User: The target is large ribosomal subunit protein uL30, from the DPANN group of archaea.

Target sequence: METKTNNNQNAEPKTAKIAVIRVRGDVGLHPRVRTAFRILKLYKKNYCIIINNSPSLIGTLKTIKDHVTFGELDKDTFLKLLEKKARLPGDEQLTEEYLKQKTKMDFKQFTDGFFSFKTELKDVPGMKTFFRLHPPIGGFERGGIKKGFAEGGALDYRGKEINRLILRMIN

Starting minibinder: QNEEEMERLEEALERLDKIEELFYEFYEEGGGNSEELRRLYKEFEKMSANMDDRMEELIYRLEESQ

Where does the binder sit?

Expert: Its two helices cover a largely basic site, including the target's Arg34, Arg38, Lys44, Lys45, Lys128 and Arg132, along with Tyr43 and the loop around Pro135. Structures and outcomes alike are computed, not measured, with each effect coming from a comparison of predicted interfaces.

User: What does Met6Ile do in the binder's first helix?

Expert: This candidate is predicted to bind better and becomes the running best. Methionine has no stable contact, whereas isoleucine rests against the target's Arg38, which also gains a salt bridge with binder Glu3. The branched side chain may steady the arginine's hydrocarbon stem.

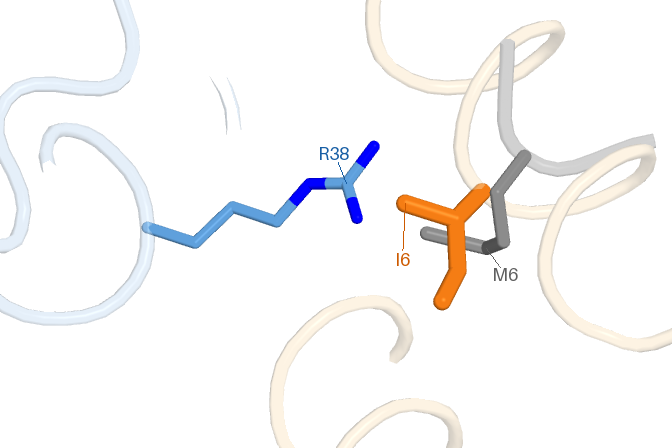
Met6Ile beside target Arg38, with the old binder overlaid on the new pose, the old side chain gray, the new one orange and target residues blue. Dashes in these pictures mark polar contacts in a single prediction; the description keeps to bonds found in a majority of the models.

User: How about adding Asp17Ser and Arg61Lys, one in each helix?

Expert: The pair is predicted to bind better, and both substitutions carry forward. Asp17 forms salt bridges with the target's Lys44 and Lys45, which serine only grazes, and position 61 has no lasting contact either way. These contacts don't explain the gain.

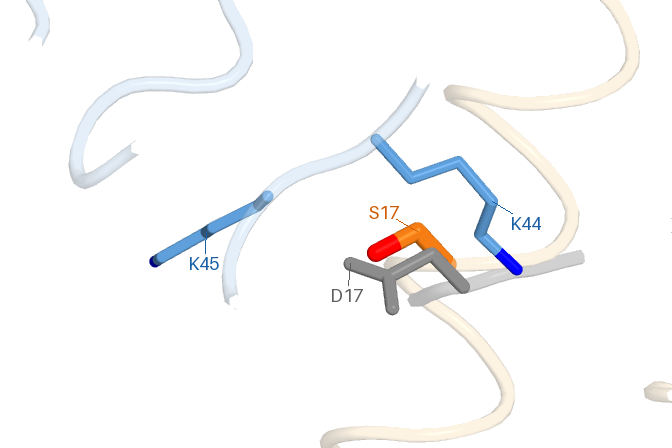
Asp17Ser beside target Lys44 and Lys45.

User: And Glu3Tyr, near the binder's N-terminus?

Expert: It is predicted to bind worse than the running best. The salt bridge to the target's Arg38 disappears and tyrosine finds no partner, suggesting that the negative charge matters here.

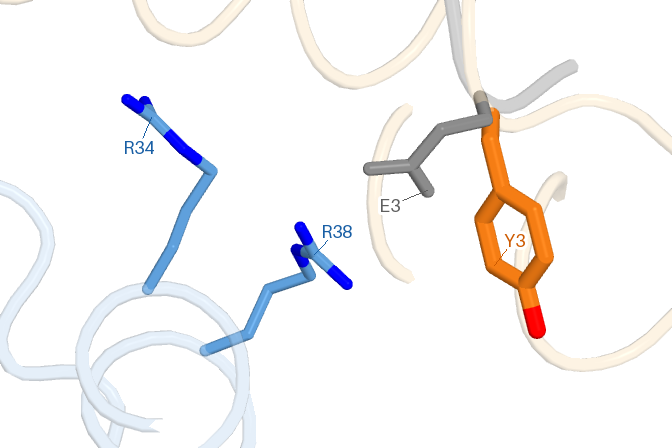
Glu3Tyr with target Arg34 and Arg38.

User: What happens with Tyr24Met, Asp52Tyr and Glu56Leu together?

Expert: Predicted binding is far worse, with no reliable placement of the binder. In the running best, Tyr24 lies against the target's His134 and Pro135, while the second helix's Asp52 and Glu56 pair with target Lys44 and Arg132, respectively. Losing a ring and both acids plausibly undermines both helices, though the effects can't be separated.

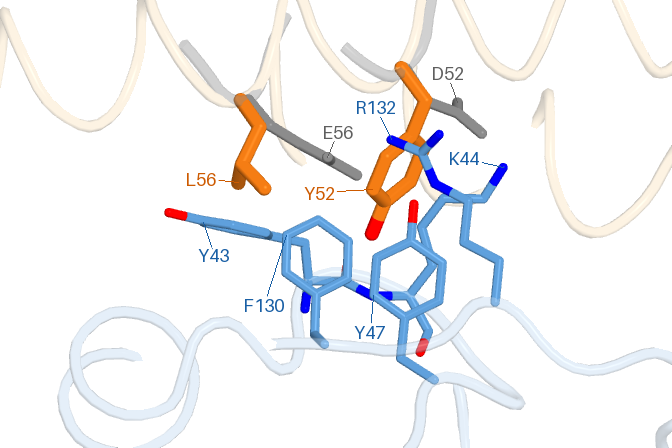
Asp52Tyr and Glu56Leu overlaid on the earlier pose, near target Tyr43, Lys44, Tyr47 and Arg132.

User: What about Glu21Leu in the first helix?

Expert: This candidate is predicted to bind worse. It trades a salt bridge with the target's Lys45 for nonpolar contact with Pro135, apparently a poor exchange.

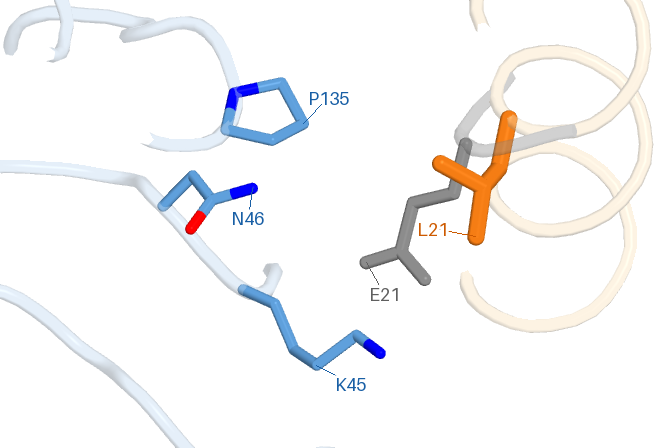
Glu21Leu with target Lys45, Asn46 and Pro135.

User: And Glu21Tyr?

Expert: It too is predicted to bind worse. Tyrosine reaches the target's Pro135 and hydrogen-bonds to Asn46, but also gives up the Lys45 salt bridge. Both replacements point to charge as the useful feature at binder position 21.

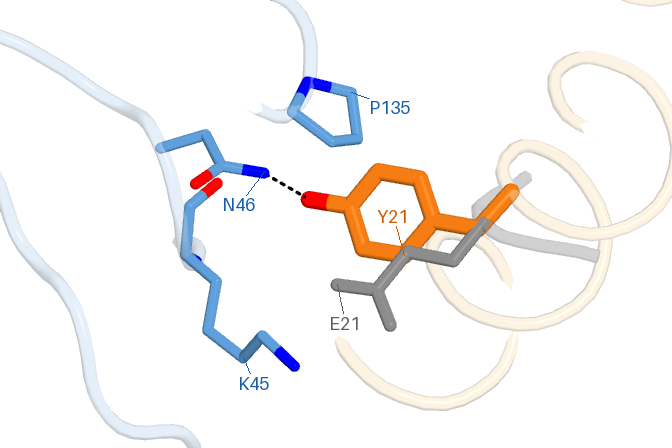
Glu21Tyr with target Lys45, Asn46 and Pro135.

User: How do Ser48Tyr and Ala49Leu fare in the second helix?

Expert: The candidate is predicted to bind far worse, and its position on the target is uncertain. Ser48 has no regular partner, and Ala49 sits against the target's Asp91. Larger side chains may crowd this stretch, but either substitution could be responsible.

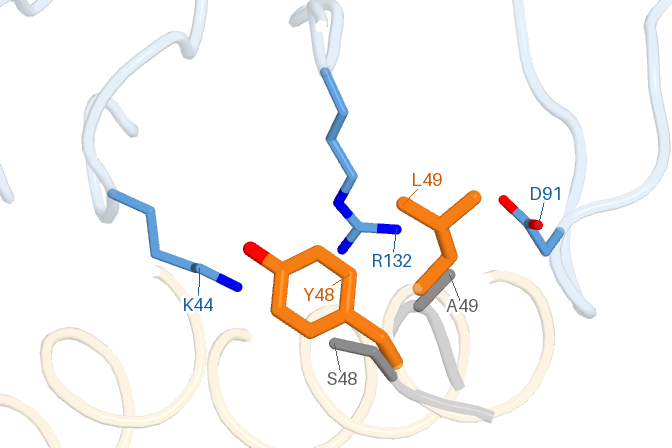
Ser48Tyr and Ala49Leu overlaid on the earlier pose, near target Lys44, Asp91 and Arg132.

User: Suppose Ser48Tyr comes with Glu10Asp instead?

Expert: Again the candidate is predicted to bind far worse, without a dependable pose. In the first helix, Glu10 bridges to the target's Arg34 and Arg38, and aspartate offers that charge with less reach. Tyrosine at 48 is common to this candidate and the previous one, making it suspect without isolating it.

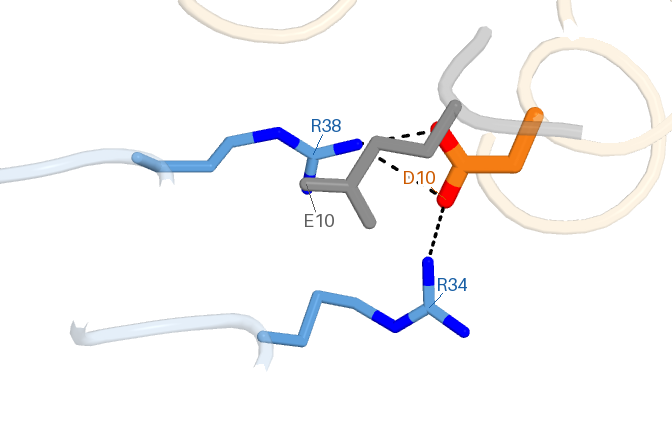
Glu10Asp beside target Arg34 and Arg38.

User: What of Tyr24His, Asp52Ala and Glu63Lys?

Expert: This combination is predicted to bind far worse, and no convincing pose emerges. It shrinks the ring that meets the target's His134 and Pro135, removes an acid paired with Lys44, and puts a positive charge where the binder meets Arg38. Any of these could contribute.

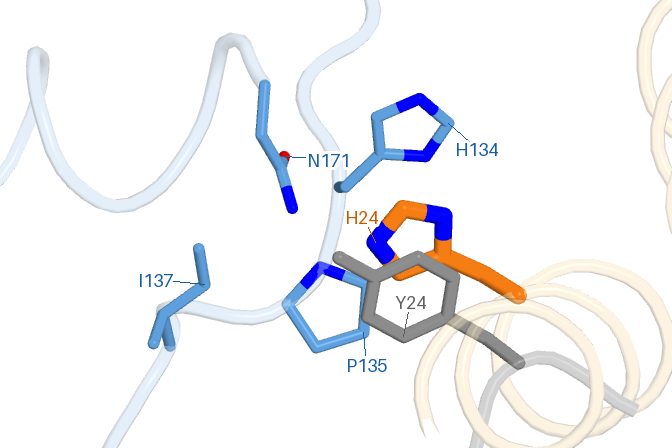
Tyr24His overlaid on the earlier pose, near target His134, Pro135, Ile137 and Asn171.

User: And Ala49Trp with Glu56His?

Expert: Predicted binding is worse. Tryptophan keeps alanine's contact with the target's Asp91 and adds Arg132. Histidine stays against target Tyr43 and hydrogen-bonds to its backbone, but loses glutamate's hydrogen bond to Tyr47 and salt bridge to Arg132. Binder Glu3 and Ile6 also leave target Arg38, so the cost may extend beyond the substituted positions.

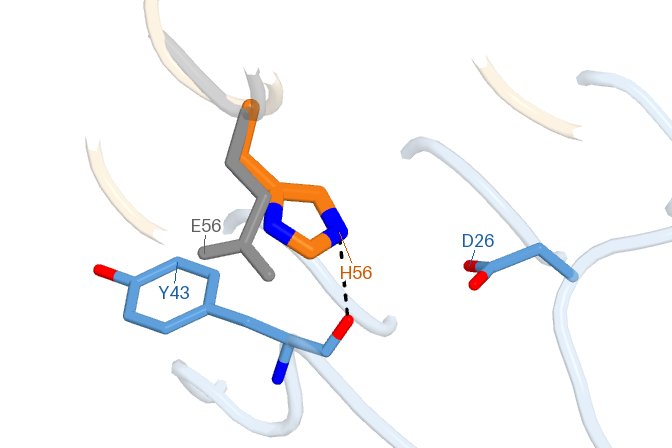
Glu56His with target Asp26 and Tyr43, the old binder overlaid on the new pose.

User: What do Glu3Gln, Glu14Ala and Glu56Gln do?

Expert: They give a candidate predicted to bind worse. The glutamines roughly preserve shape but lose the salt bridges to the target's Arg38 and Arg132. Position 14 goes from resting on target Gly25 to just brushing Asp26. Neutralizing acids probably suits this basic surface poorly.

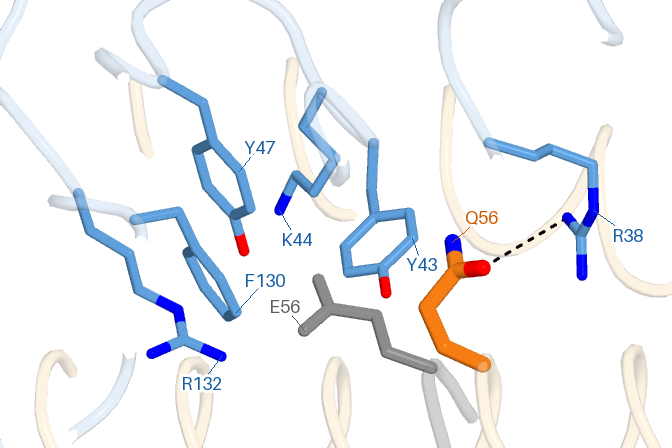
Glu56Gln with target residues including Tyr43, Tyr47 and Arg132.

User: How about Glu10Asp with Glu63Lys?

Expert: The pair is predicted to bind worse. Asp10 retains the salt bridges to the target's Arg34 and Arg38, though it no longer nestles against Arg34. At the end of the second helix, Lys63 replaces glutamate's contact with target Arg38 with a nearby like charge, and binder Glu3 and Ile6 lose that arginine. Repulsion and shorter reach are both plausible causes.

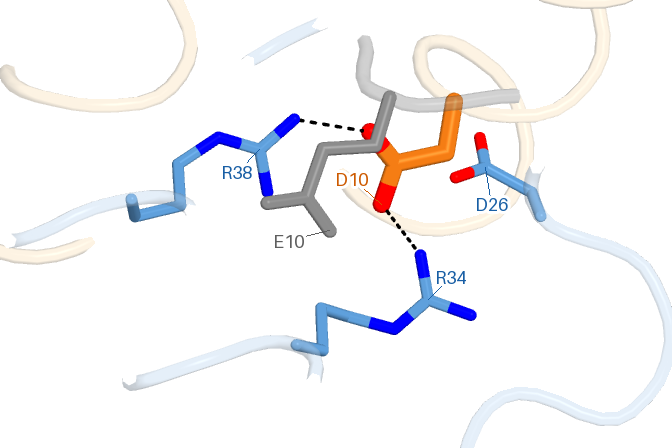
Glu10Asp with target Asp26, Arg34 and Arg38.

User: What follows from Glu7Asp, Glu10Pro and Glu45Tyr?

Expert: This candidate is predicted to bind far worse. Position 7 loses contact with the target's Arg34, and Pro10 touches target Asp26 instead of pairing with Arg34 and Arg38. Proline also lacks the backbone NH that a helix uses for hydrogen bonding. Tyr45 lies against target Arg132 and His134, where glutamate only skims His134, but any benefit appears outweighed.

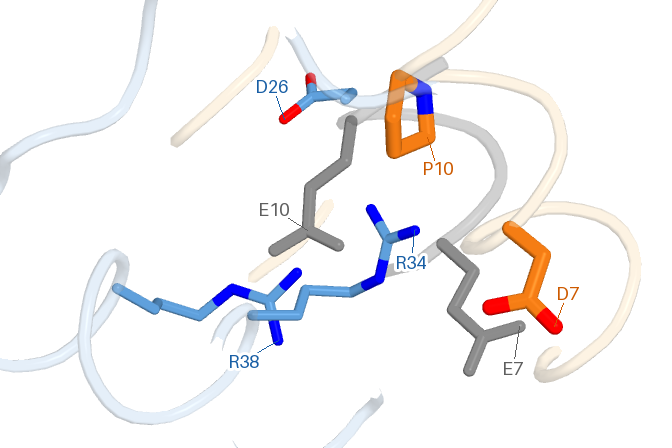
Glu10Pro and Glu7Asp with target Asp26, Arg34 and Arg38.

User: And Glu10Gln with Glu21Ser?

Expert: Binding is predicted to be far worse, with no trustworthy pose. Neutral side chains cannot reproduce Glu10's salt bridges to the target's Arg34 and Arg38, or Glu21's to Lys45. The first helix likely depends on these charged anchors.

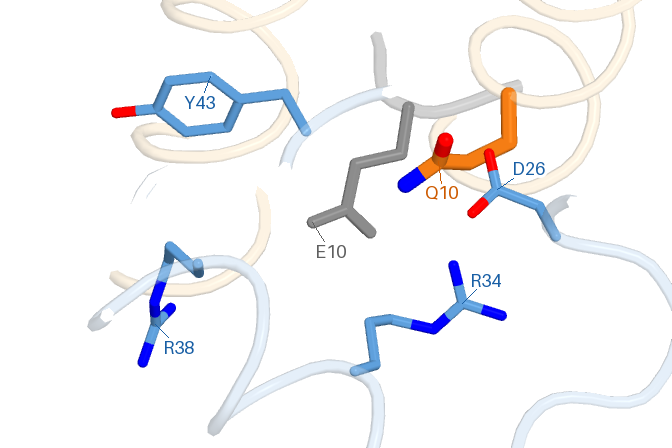
Glu10Gln with target Asp26, Arg34, Arg38 and Tyr43.

User: What about Glu14Asp, Glu20Asp and Tyr60Glu?

Expert: This candidate is predicted to bind better and becomes the running best. In the first helix, Asp14 keeps contact with the target's Gly25 and adds a hydrogen bond to Asp26's backbone, while Asp20 preserves the salt bridge to target Lys44. In the second, Glu60 hydrogen-bonds to target Tyr43, which Tyr60 hardly reaches. Shorter acids may allow a closer fit, but no substitution can be credited alone.

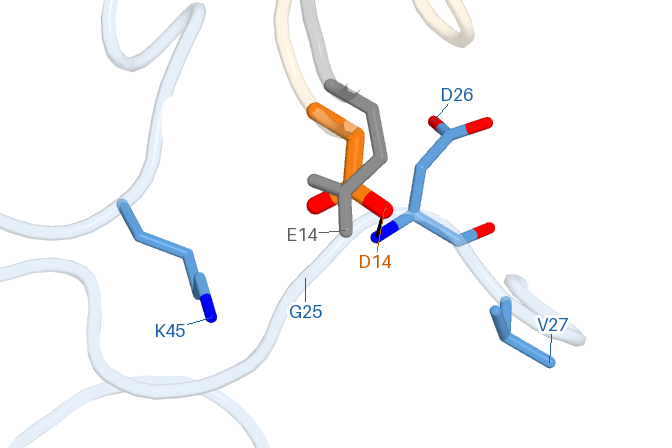
Glu14Asp with target Gly25, Asp26, Val27 and Lys45.

User: From there, what do Glu11Ala and Asp53Pro do?

Expert: The result is predicted to bind far worse and cannot be placed with confidence. Glu11 makes only glancing contact with the target's Asp26, whereas Asp53 forms salt bridges with target Lys128 and Arg132. Proline removes that charge and may distort the second helix, a plausible cause that this pair doesn't isolate.

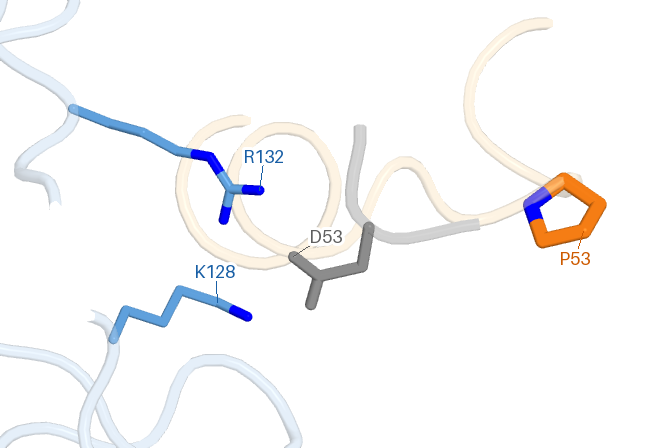
Asp53Pro overlaid on the earlier pose, beside target Lys128 and Arg132.

User: How does Ser17Tyr with Glu21His compare?

Expert: It is predicted to bind worse. Like serine, Tyr17 touches the target's Lys44 and Lys45, and it adds a hydrogen bond to Lys45. His21, however, loses glutamate's salt bridge to that lysine and its contact with target Pro135. This fits a preference for an acid at 21, although bulk at 17 may also matter.

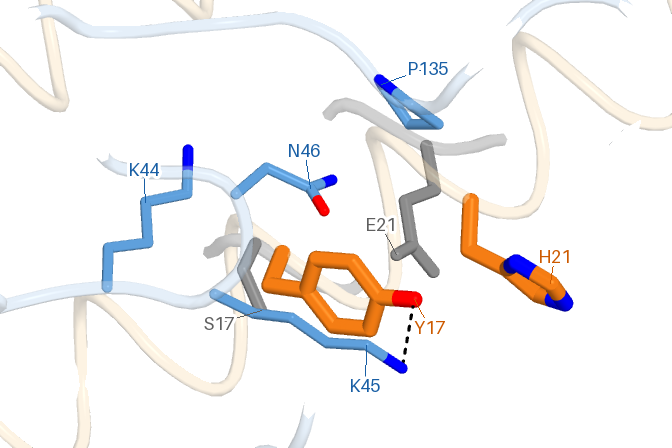
Ser17Tyr and Glu21His with target Lys44, Lys45, Asn46 and Pro135.

User: And Glu7Lys with Leu16Ser, both in the first helix?

Expert: The pair is predicted to bind better, and both substitutions are kept. Ser16 hydrogen-bonds to the target's Lys44, where leucine simply leans on it, and binder Leu13 regains contact with that lysine. Lys7 gives up glutamate's contact with target Arg34 and only grazes Arg38. An improved fit around Lys44 could explain the gain, though the substitutions aren't separated.

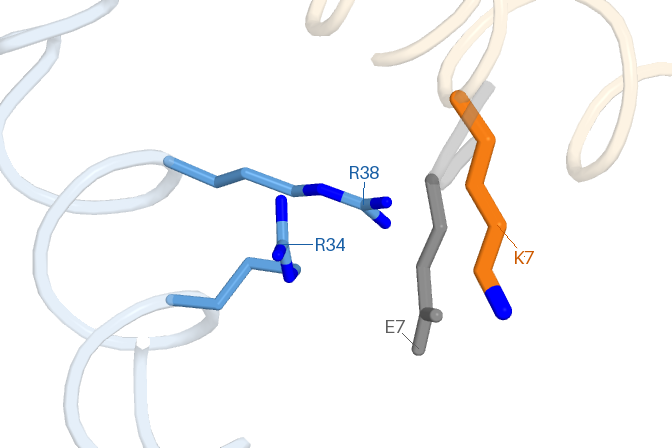
Glu7Lys with target Arg34 and Arg38.

User: Which design is best overall?

Expert: That last candidate, which is predicted to bind far better than the start and has a confidently modelled interface. It carries Met6Ile, Glu7Lys, Glu14Asp, Leu16Ser, Asp17Ser, Glu20Asp, Tyr60Glu and Arg61Lys.

Final sequence: QNEEEIKRLEEALDRSSKIDELFYEFYEEGGGNSEELRRLYKEFEKMSANMDDRMEELIEKLEESQ

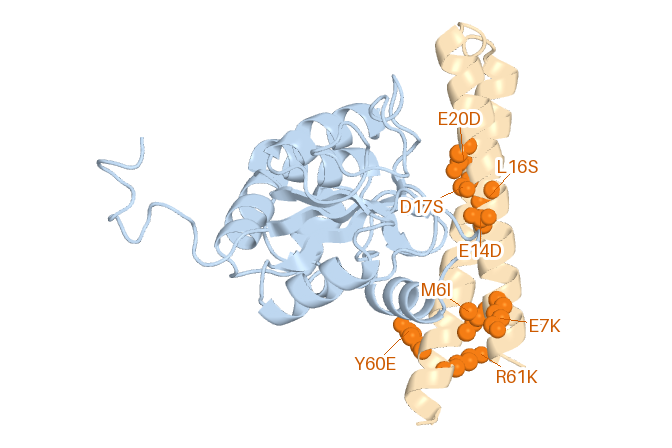
The final complex, with the target pale blue, the binder pale orange and side chains that differ from the start as orange spheres.

User: So what does this target want from a binder?

Expert: The predictions favor acids placed to meet its basic residues. On the first helix, Glu3 pairs with target Arg38, Glu10 with Arg34 and Arg38, Asp20 with Lys44, and Glu21 with Lys45. Single substitutions support positions 3 and 21 most directly. On the second helix, Asp52 pairs with target Arg132, Asp53 with Lys128, and Glu56 with Lys41 and Lys128.

Around those charges, they favor a branched nonpolar residue at binder position 6, against target Arg38. Combined substitutions also suggest a short acid at 14, small polar residues at 16 and 17 beside target Lys44, and tyrosine at 24 against the target's His134, Pro135 and Ile137.

They disfavor trading salt bridges for neutral contacts. More tentatively, they disfavor proline within the binder's helices, bulky side chains at 48 and 49, and a positive charge at 63, near the target's Arg38.